# Reading a nanobody interface with a Syntrophaceae lipoprotein

The starting design is a 124-residue nanobody that lies across strand and helix surfaces of its target, an ABC-type transport auxiliary lipoprotein component domain-containing protein from Syntrophaceae. Every structure and outcome here is a computed view of the interface, not a laboratory measurement.

Target sequence: MNRTAMLILSALALLAASCASNRPAQFYTLNPAAAQTAAAPADCAVSVGPVFVPAAVDRPQIVLLTGPNQVFISEFDRWAAPLKEDIPRVVAHNLASLLGTSQVTVFPQSTALEASYRVVIDILQMESVSGKEIILDARWTVSSPKDGRALNNRMRIAEPARGGGYAELVAAHSRAFAQLSGRIADTIREMERQKQ

Starting design: QVQLQESGGGLVQAGGSLRLSCAASGRTLSDYTVGWFRQAPGKEREFVAAIIWSSGYAYDADSVKGRFAISRDNAKNTVYLQMNSLKPEDTAVYYCAAPDDSKTGSSDSVYDYWGQGTQVTVSS

This is the structural model for those sequences.
Amino acid sequence: MNRTAMLILSALALLAASCASNRPAQFYTLNPAAAQTAAAPADCAVSVGPVFVPAAVDRPQIVLLTGPNQVFISEFDRWAAPLKEDIPRVVAHNLASLLGTSQVTVFPQSTALEASYRVVIDILQMESVSGKEIILDARWTVSSPKDGRALNNRMRIAEPARGGGYAELVAAHSRAFAQLSGRIADTIREMERQKQ
Amino acid sequence: QVQLQESGGGLVQAGGSLRLSCAASGRTLSDYTVGWFRQAPGKEREFVAAIIWSSGYAYDADSVKGRFAISRDNAKNTVYLQMNSLKPEDTAVYYCAAPDDSKTGSSDSVYDYWGQGTQVTVSS
Repeated sequence: MNRTAMLILSALALLAASCASNRPAQFYTLNPAAAQTAAAPADCAVSVGPVFVPAAVDRPQIVLLTGPNQVFISEFDRWAAPLKEDIPRVVAHNLASLLGTSQVTVFPQSTALEASYRVVIDILQMESVSGKEIILDARWTVSSPKDGRALNNRMRIAEPARGGGYAELVAAHSRAFAQLSGRIADTIREMERQKQ
Repeated sequence: QVQLQESGGGLVQAGGSLRLSCAASGRTLSDYTVGWFRQAPGKEREFVAAIIWSSGYAYDADSVKGRFAISRDNAKNTVYLQMNSLKPEDTAVYYCAAPDDSKTGSSDSVYDYWGQGTQVTVSS
């Protein structure tokens, strides 16, 4: 091996060592956290979405609120999927558990069942307060396409993020969406009662 | 304004039961979440359980899951915390709390009105 080949191999080794020292990005998903219901199963089909997300958090990186007017945006801690996709997925899973039915789909879906109810969610605030808690503030509308009825409401949810790490922040967000889903399920059951 | 009054605290042997009550006055609880928190000496206040009044949807802290149950009585404008299988670690002052609007969660930051507290002491 000549002197030039040794220099090239040494340069390649240095480049490889540099790349190997980087910390990998961590990717997080919301987890369905709603408890199973003891109530009778709802006999209705539900379509979840669209979900509107505030521009400030509508990005791959998880955004932390670190002061009254200050955020930290980590390049190494990311949502595994866009929030506009992950939120409807987790709410649909929660609603299936809360309503005791498998007839819950995510909008838009070309093979979706005919929906009895459509759920639109407008996220007004989705904050990860560093070292403290998450805040979810959302408005939703449940509408019945067949009879034109609609109900809407708003809820603000705060969940502590014990330990302060990103995994705990994401777990706290997941608990908040479970509570939001509980309120949406109540709205659907109220509209079902009104049909009689 | 809402005023909250806890009752039902006391001394109990480990393994025993108590039922705490939170009576509300000044306003009905029909649209509110009601939460229970507790604070042991020298510790931070911690979440115990909450109920969303309108739906009856209830949730609780892992430390009390399966042992405590929260419920409501619309006619009496009262929330109950049934505490079973009590442990010495459950010794604390217990507070009920409610927000002034449609807020919920296990973080104390969403609760605006607080009762004065009731002492629960669990002896070994």

Numbering runs sequentially along each chain and follows no antibody scheme.

The binder's CDR3 loop runs beside a target strand, where S102, T104, S106 and S107 form backbone-to-backbone hydrogen bonds with the target's R156 or A158. Binder residues S107 and S109 also hydrogen-bond to target E133. CDR2 covers the helical surface: its S54, S55, Y57 and Y59 together contact the target's L98, Q179, R183 and D186.

Each mutant is built from, and compared with, the working design, meaning the best design so far.

## T104K

In the T104K mutant, predicted recognition of the target is far poorer. The original CDR3 threonine nestles against target M155 and I157 while its backbone pairs with the strand. Lysine yields no reliable placement of the binder, probably because a long, charged side chain suits this hydrophobic spot badly. T104 stays.

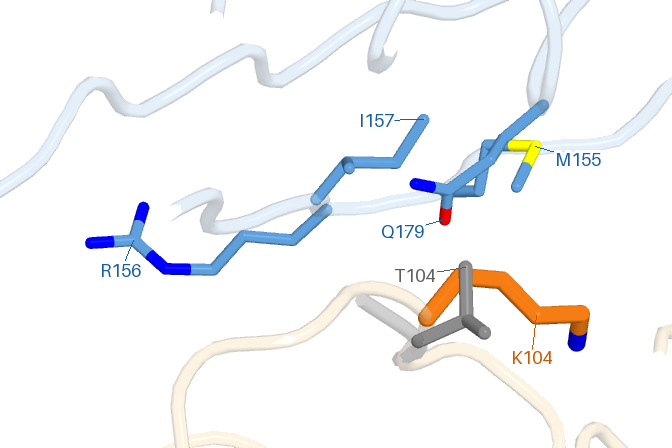
T104K beside target M155, R156, I157 and Q179, with the old side chain gray, the new one orange and target residues blue. Throughout, dashed lines are the polar contacts of just the one model drawn; some don't hold up in repeat predictions, and the text doesn't count them.

## I52L

With I52L, the binder's predicted affinity stays about where it was. In CDR2, isoleucine only grazes target M155 and R183, whereas leucine rests against both and against G182. Binder S106 also gains contact with target P160. The added contacts bring no clear benefit, and the replacement is not kept.

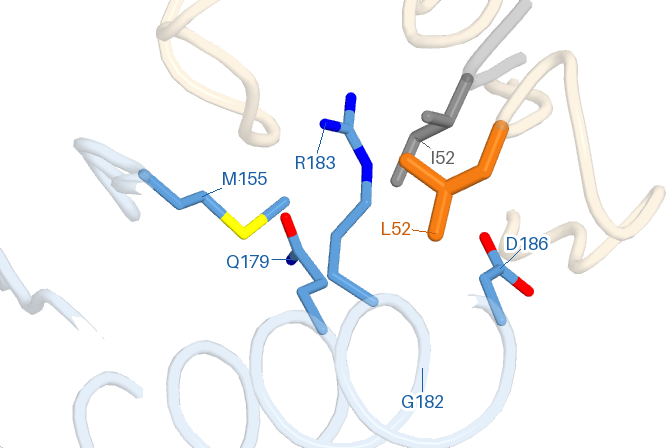
I52L with target M155, Q179, G182, R183 and D186.

## S107G

Versus the working design, S107G is predicted to bind far worse. Besides its backbone pairing, this CDR3 serine hydrogen-bonds to target E133 and lies against A158 and E159. The mutant has no dependable binding geometry. Losing the hydroxyl and loosening the backbone could both contribute, and the serine is retained.

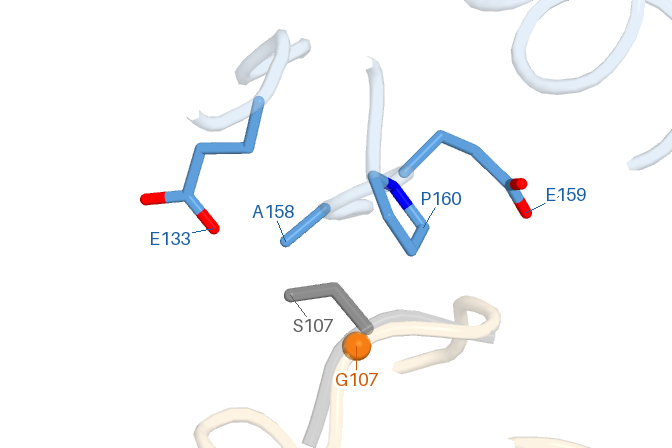
S107G with target E133, A158, E159 and P160.

## G105A

The G105A mutant shows much poorer modelled recognition and is set aside. In CDR3, the glycine's backbone hydrogen-bonds to target Q179; with alanine, the binder's position becomes uncertain. Since only a methyl group is added, the loop may have no spare room here, or may need backbone angles that glycine adopts most easily.

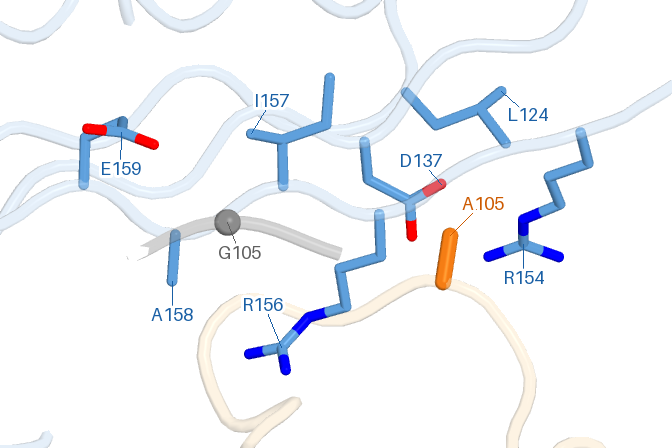
G105A laid onto the earlier design's pose, with target residues including R154, R156, I157 and A158.

## I52E

With I52E, predicted affinity falls, so isoleucine remains. Its light contact with target M155 and R183 gives way to a complex too uncertain to interpret. A glutamate might seem a natural partner for that arginine, but the cost of stripping water from a charge beside methionine may outweigh any attraction.

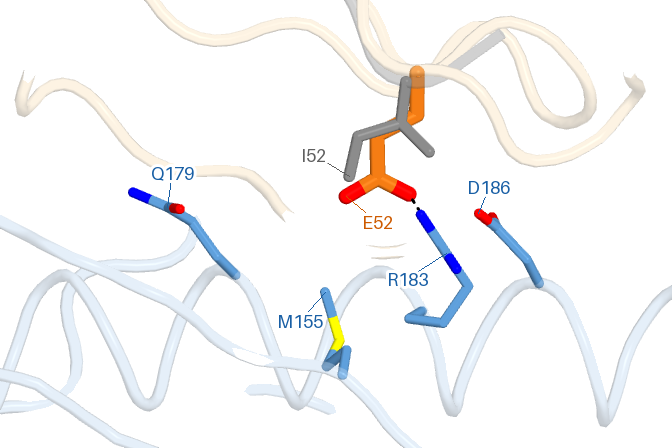
I52E with target M155, Q179, R183 and D186.

## G105V

Compared with the working design, G105V binds far worse in the prediction. The glycine's backbone bond to target Q179 can no longer be assessed, because the binder finds no convincing seat. Valine branches close to the backbone and would aggravate any crowding or strain that alanine causes. Glycine is kept.

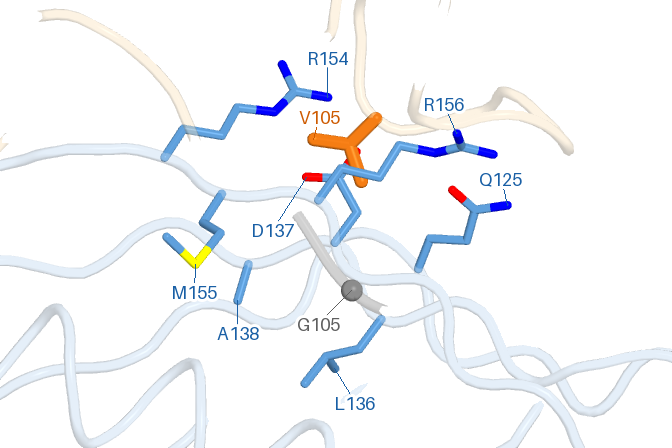
G105V laid onto the earlier design's pose, with target residues including D137, R154, M155 and R156.

## S106Y

In the S106Y mutant, computed recognition is far weaker. The CDR3 serine hydrogen-bonds to target A158 and E159 through its backbone, and to E159 through its hydroxyl. Tyrosine leaves the interface unresolved, plausibly because its ring cannot fit where the loop hugs the strand. The working design is unchanged.

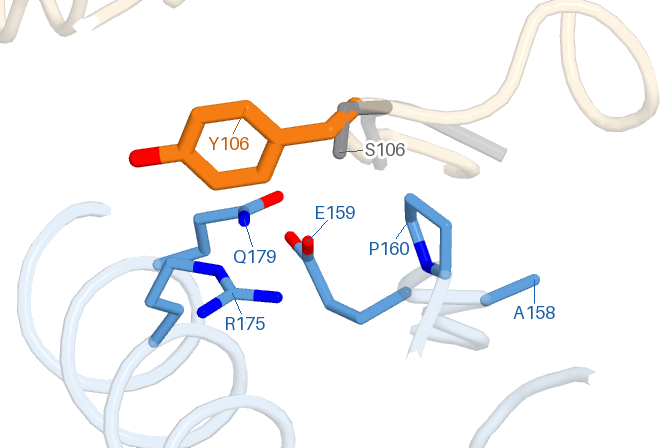
S106Y with target A158, E159, P160, R175 and Q179.

## S109N

With S109N, expected affinity drops sharply, and the replacement is discarded. This CDR3 serine hydrogen-bonds to target E133, while the mutant gives no trustworthy contacts. Asparagine can also donate hydrogen bonds, so the reach and shape of the donor seem to matter.

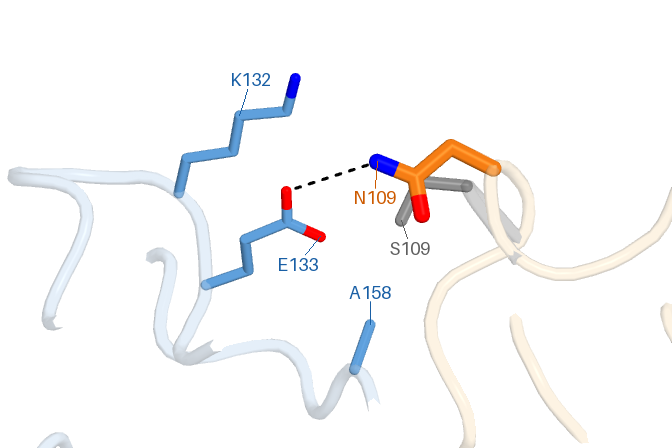
S109N with target K132, E133 and A158.

## G105F

Against the working design, G105F is modelled to bind far worse. Once again, a loop whose glycine bonds to target Q179 becomes one that cannot be placed with confidence. Small, branched and aromatic side chains all fare badly, which suggests a need for glycine itself. G105 stays.

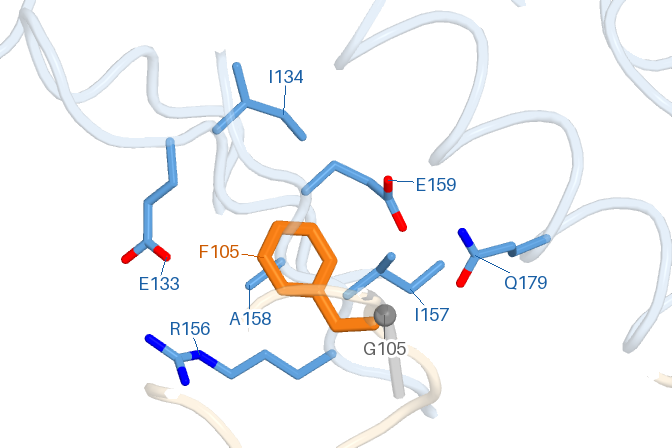
G105F laid onto the earlier design's pose, with target residues including I157, A158, E159 and Q179.

## S55N

For the S55N mutant, predicted recognition is much poorer. The CDR2 serine sits against target D186, and with asparagine no clear arrangement emerges. The larger amide may crowd the helix, though that modest contact hardly explains so large a loss. Serine is retained.

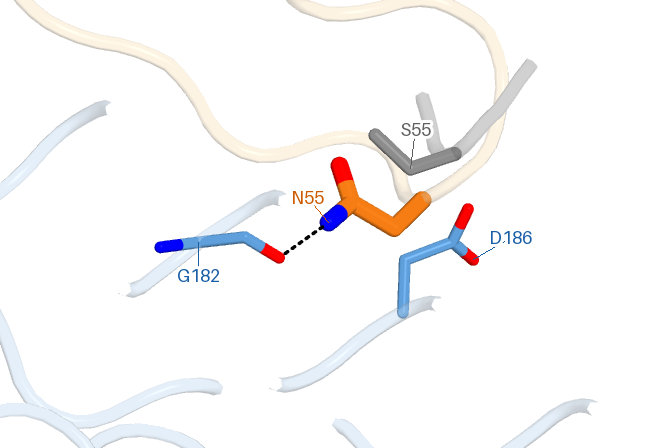
S55N with target G182 and D186.

## S106G

With S106G, predicted affinity rises. Glycine preserves the backbone hydrogen bonds to target A158 and E159 but gives up the side-chain bond to E159, and binder S54 loses its bond to target R183. These losses do not explain a gain. Taken with the tyrosine result, the outcome suggests that compactness or backbone freedom matters more here than the hydroxyl. S106G enters the working design.

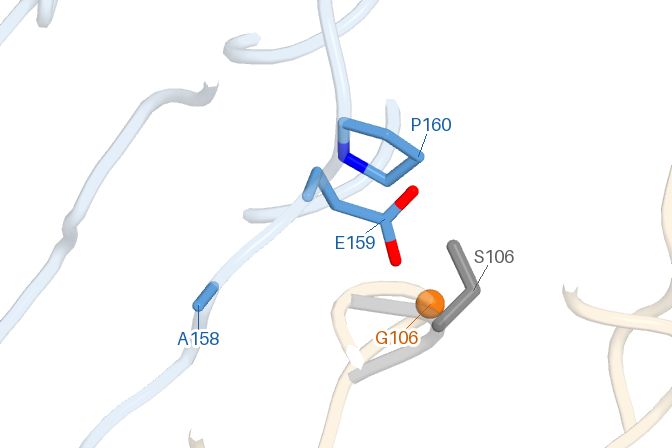
S106G with target A158, E159 and P160.

## S107N

Versus the new working design, S107N is predicted to bind worse. Like serine, asparagine hydrogen-bonds to target E133 and keeps both backbone pairing and close contact with A158. However, binder S109 loses its own bond to E133. The larger side chain may satisfy that carboxylate at its neighbor's expense, and it is not adopted.

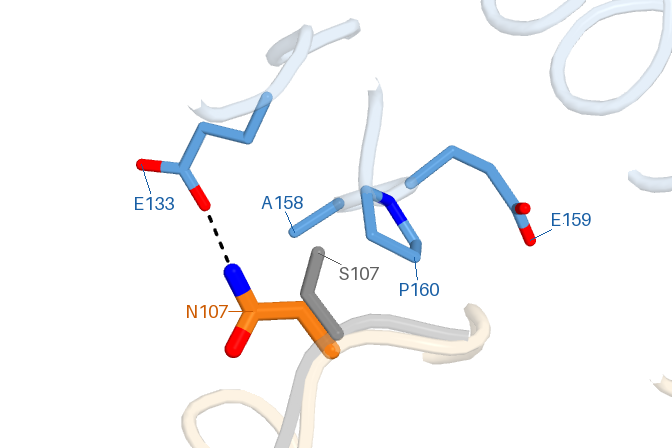
S107N with target E133, A158, E159 and P160.

## S102E

In the S102E mutant, modelled recognition is better. This CDR3 position loses its hydrogen bond to the backbone of target R154 but still pairs with R156. The glutamate lies along target R154 and M155 and forms a salt bridge with R183. Its length and charge probably help by letting a residue anchored on the strand also engage the helix. The working design becomes S102E+S106G.

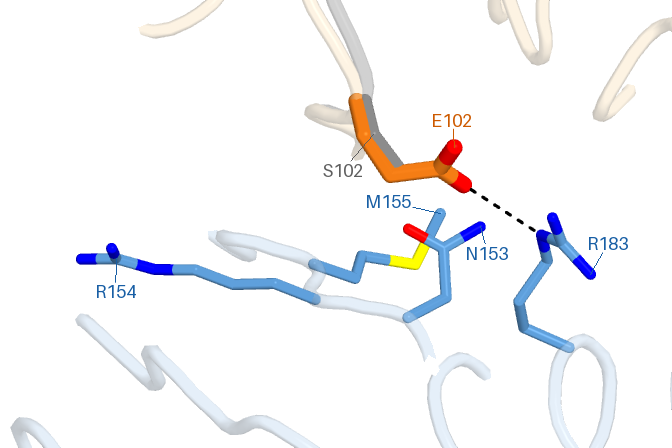
S102E with target N153, R154, M155 and R183.

## S107V

With S107V, computed affinity falls steeply, and the binder has no well-defined position. Valine cannot reproduce serine's hydrogen bond to target E133, and its branching may disturb the fit against A158. Glycine and valine both lack a side-chain donor and cost more than asparagine, which points to the value of that bond. S107 stays.

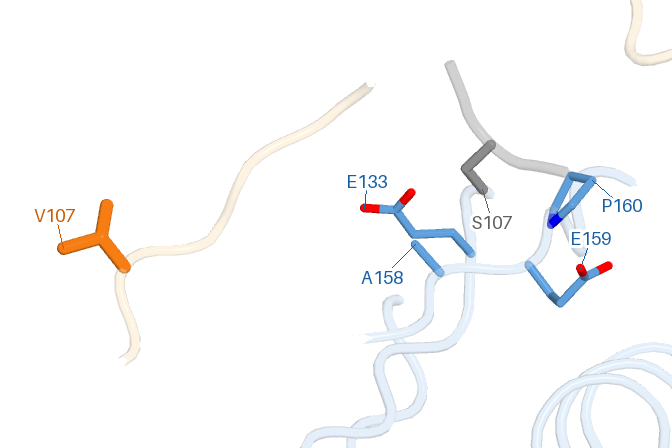
S107V laid onto the earlier design's pose, with target E133, A158, E159 and P160.

## I52F

Relative to the working design, I52F is predicted to bind better. Isoleucine merely brushes target M155, Q179 and R183, whereas phenylalanine settles against Q179, G182 and R183. Binder E102 meanwhile loses contact with target M155. A helical glycine such as the target's G182 leaves a shallow hollow, which a flat, uncharged ring may cover better than leucine or glutamate can. I52F is carried forward.

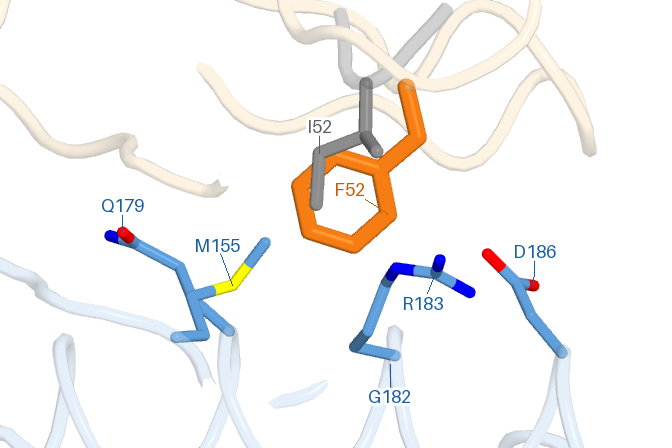
I52F with target M155, Q179, G182, R183 and D186.

## The resulting design

The best design overall is I52F+S102E+S106G, predicted to bind far better than the start.

Final sequence: QVQLQESGGGLVQAGGSLRLSCAASGRTLSDYTVGWFRQAPGKEREFVAAIFWSSGYAYDADSVKGRFAISRDNAKNTVYLQMNSLKPEDTAVYYCAAPDDEKTGGSDSVYDYWGQGTQVTVSS

Its confidently modelled interface retains the CDR3 strand pairing. It also shows a hydrogen bond from binder S55 to target D186, and a salt bridge from E44 in the binder's framework to target R162.

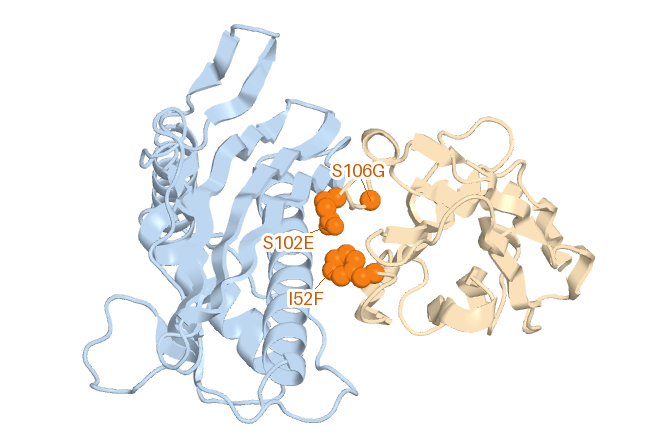
The whole final complex, with the target pale blue, the binder pale orange and the side chains of I52F+S102E+S106G as orange spheres.

## What this target wants from a binder

The predictions favor a CDR3 that pairs its backbone closely with target R156 and A158. In the binder, that means threonine at 104 against the target's M155 and I157, glycines at 105 and 106, and small hydroxyl donors at 107 and 109 for target E133.

Toward the helix, they favor a long acidic side chain at binder position 102 to reach target R183, an aromatic ring at 52 over target G182, and a compact serine at 55 beside target D186. Binder Y57 and Y59 add to this surface, though neither is tested by replacement.

The choices they disfavor in the binder are lysine at 104, glutamate at 52, added side chains at 105, bulk at 106, loss of the donor at 107, and asparagine in place of serine at 55, 107 or 109.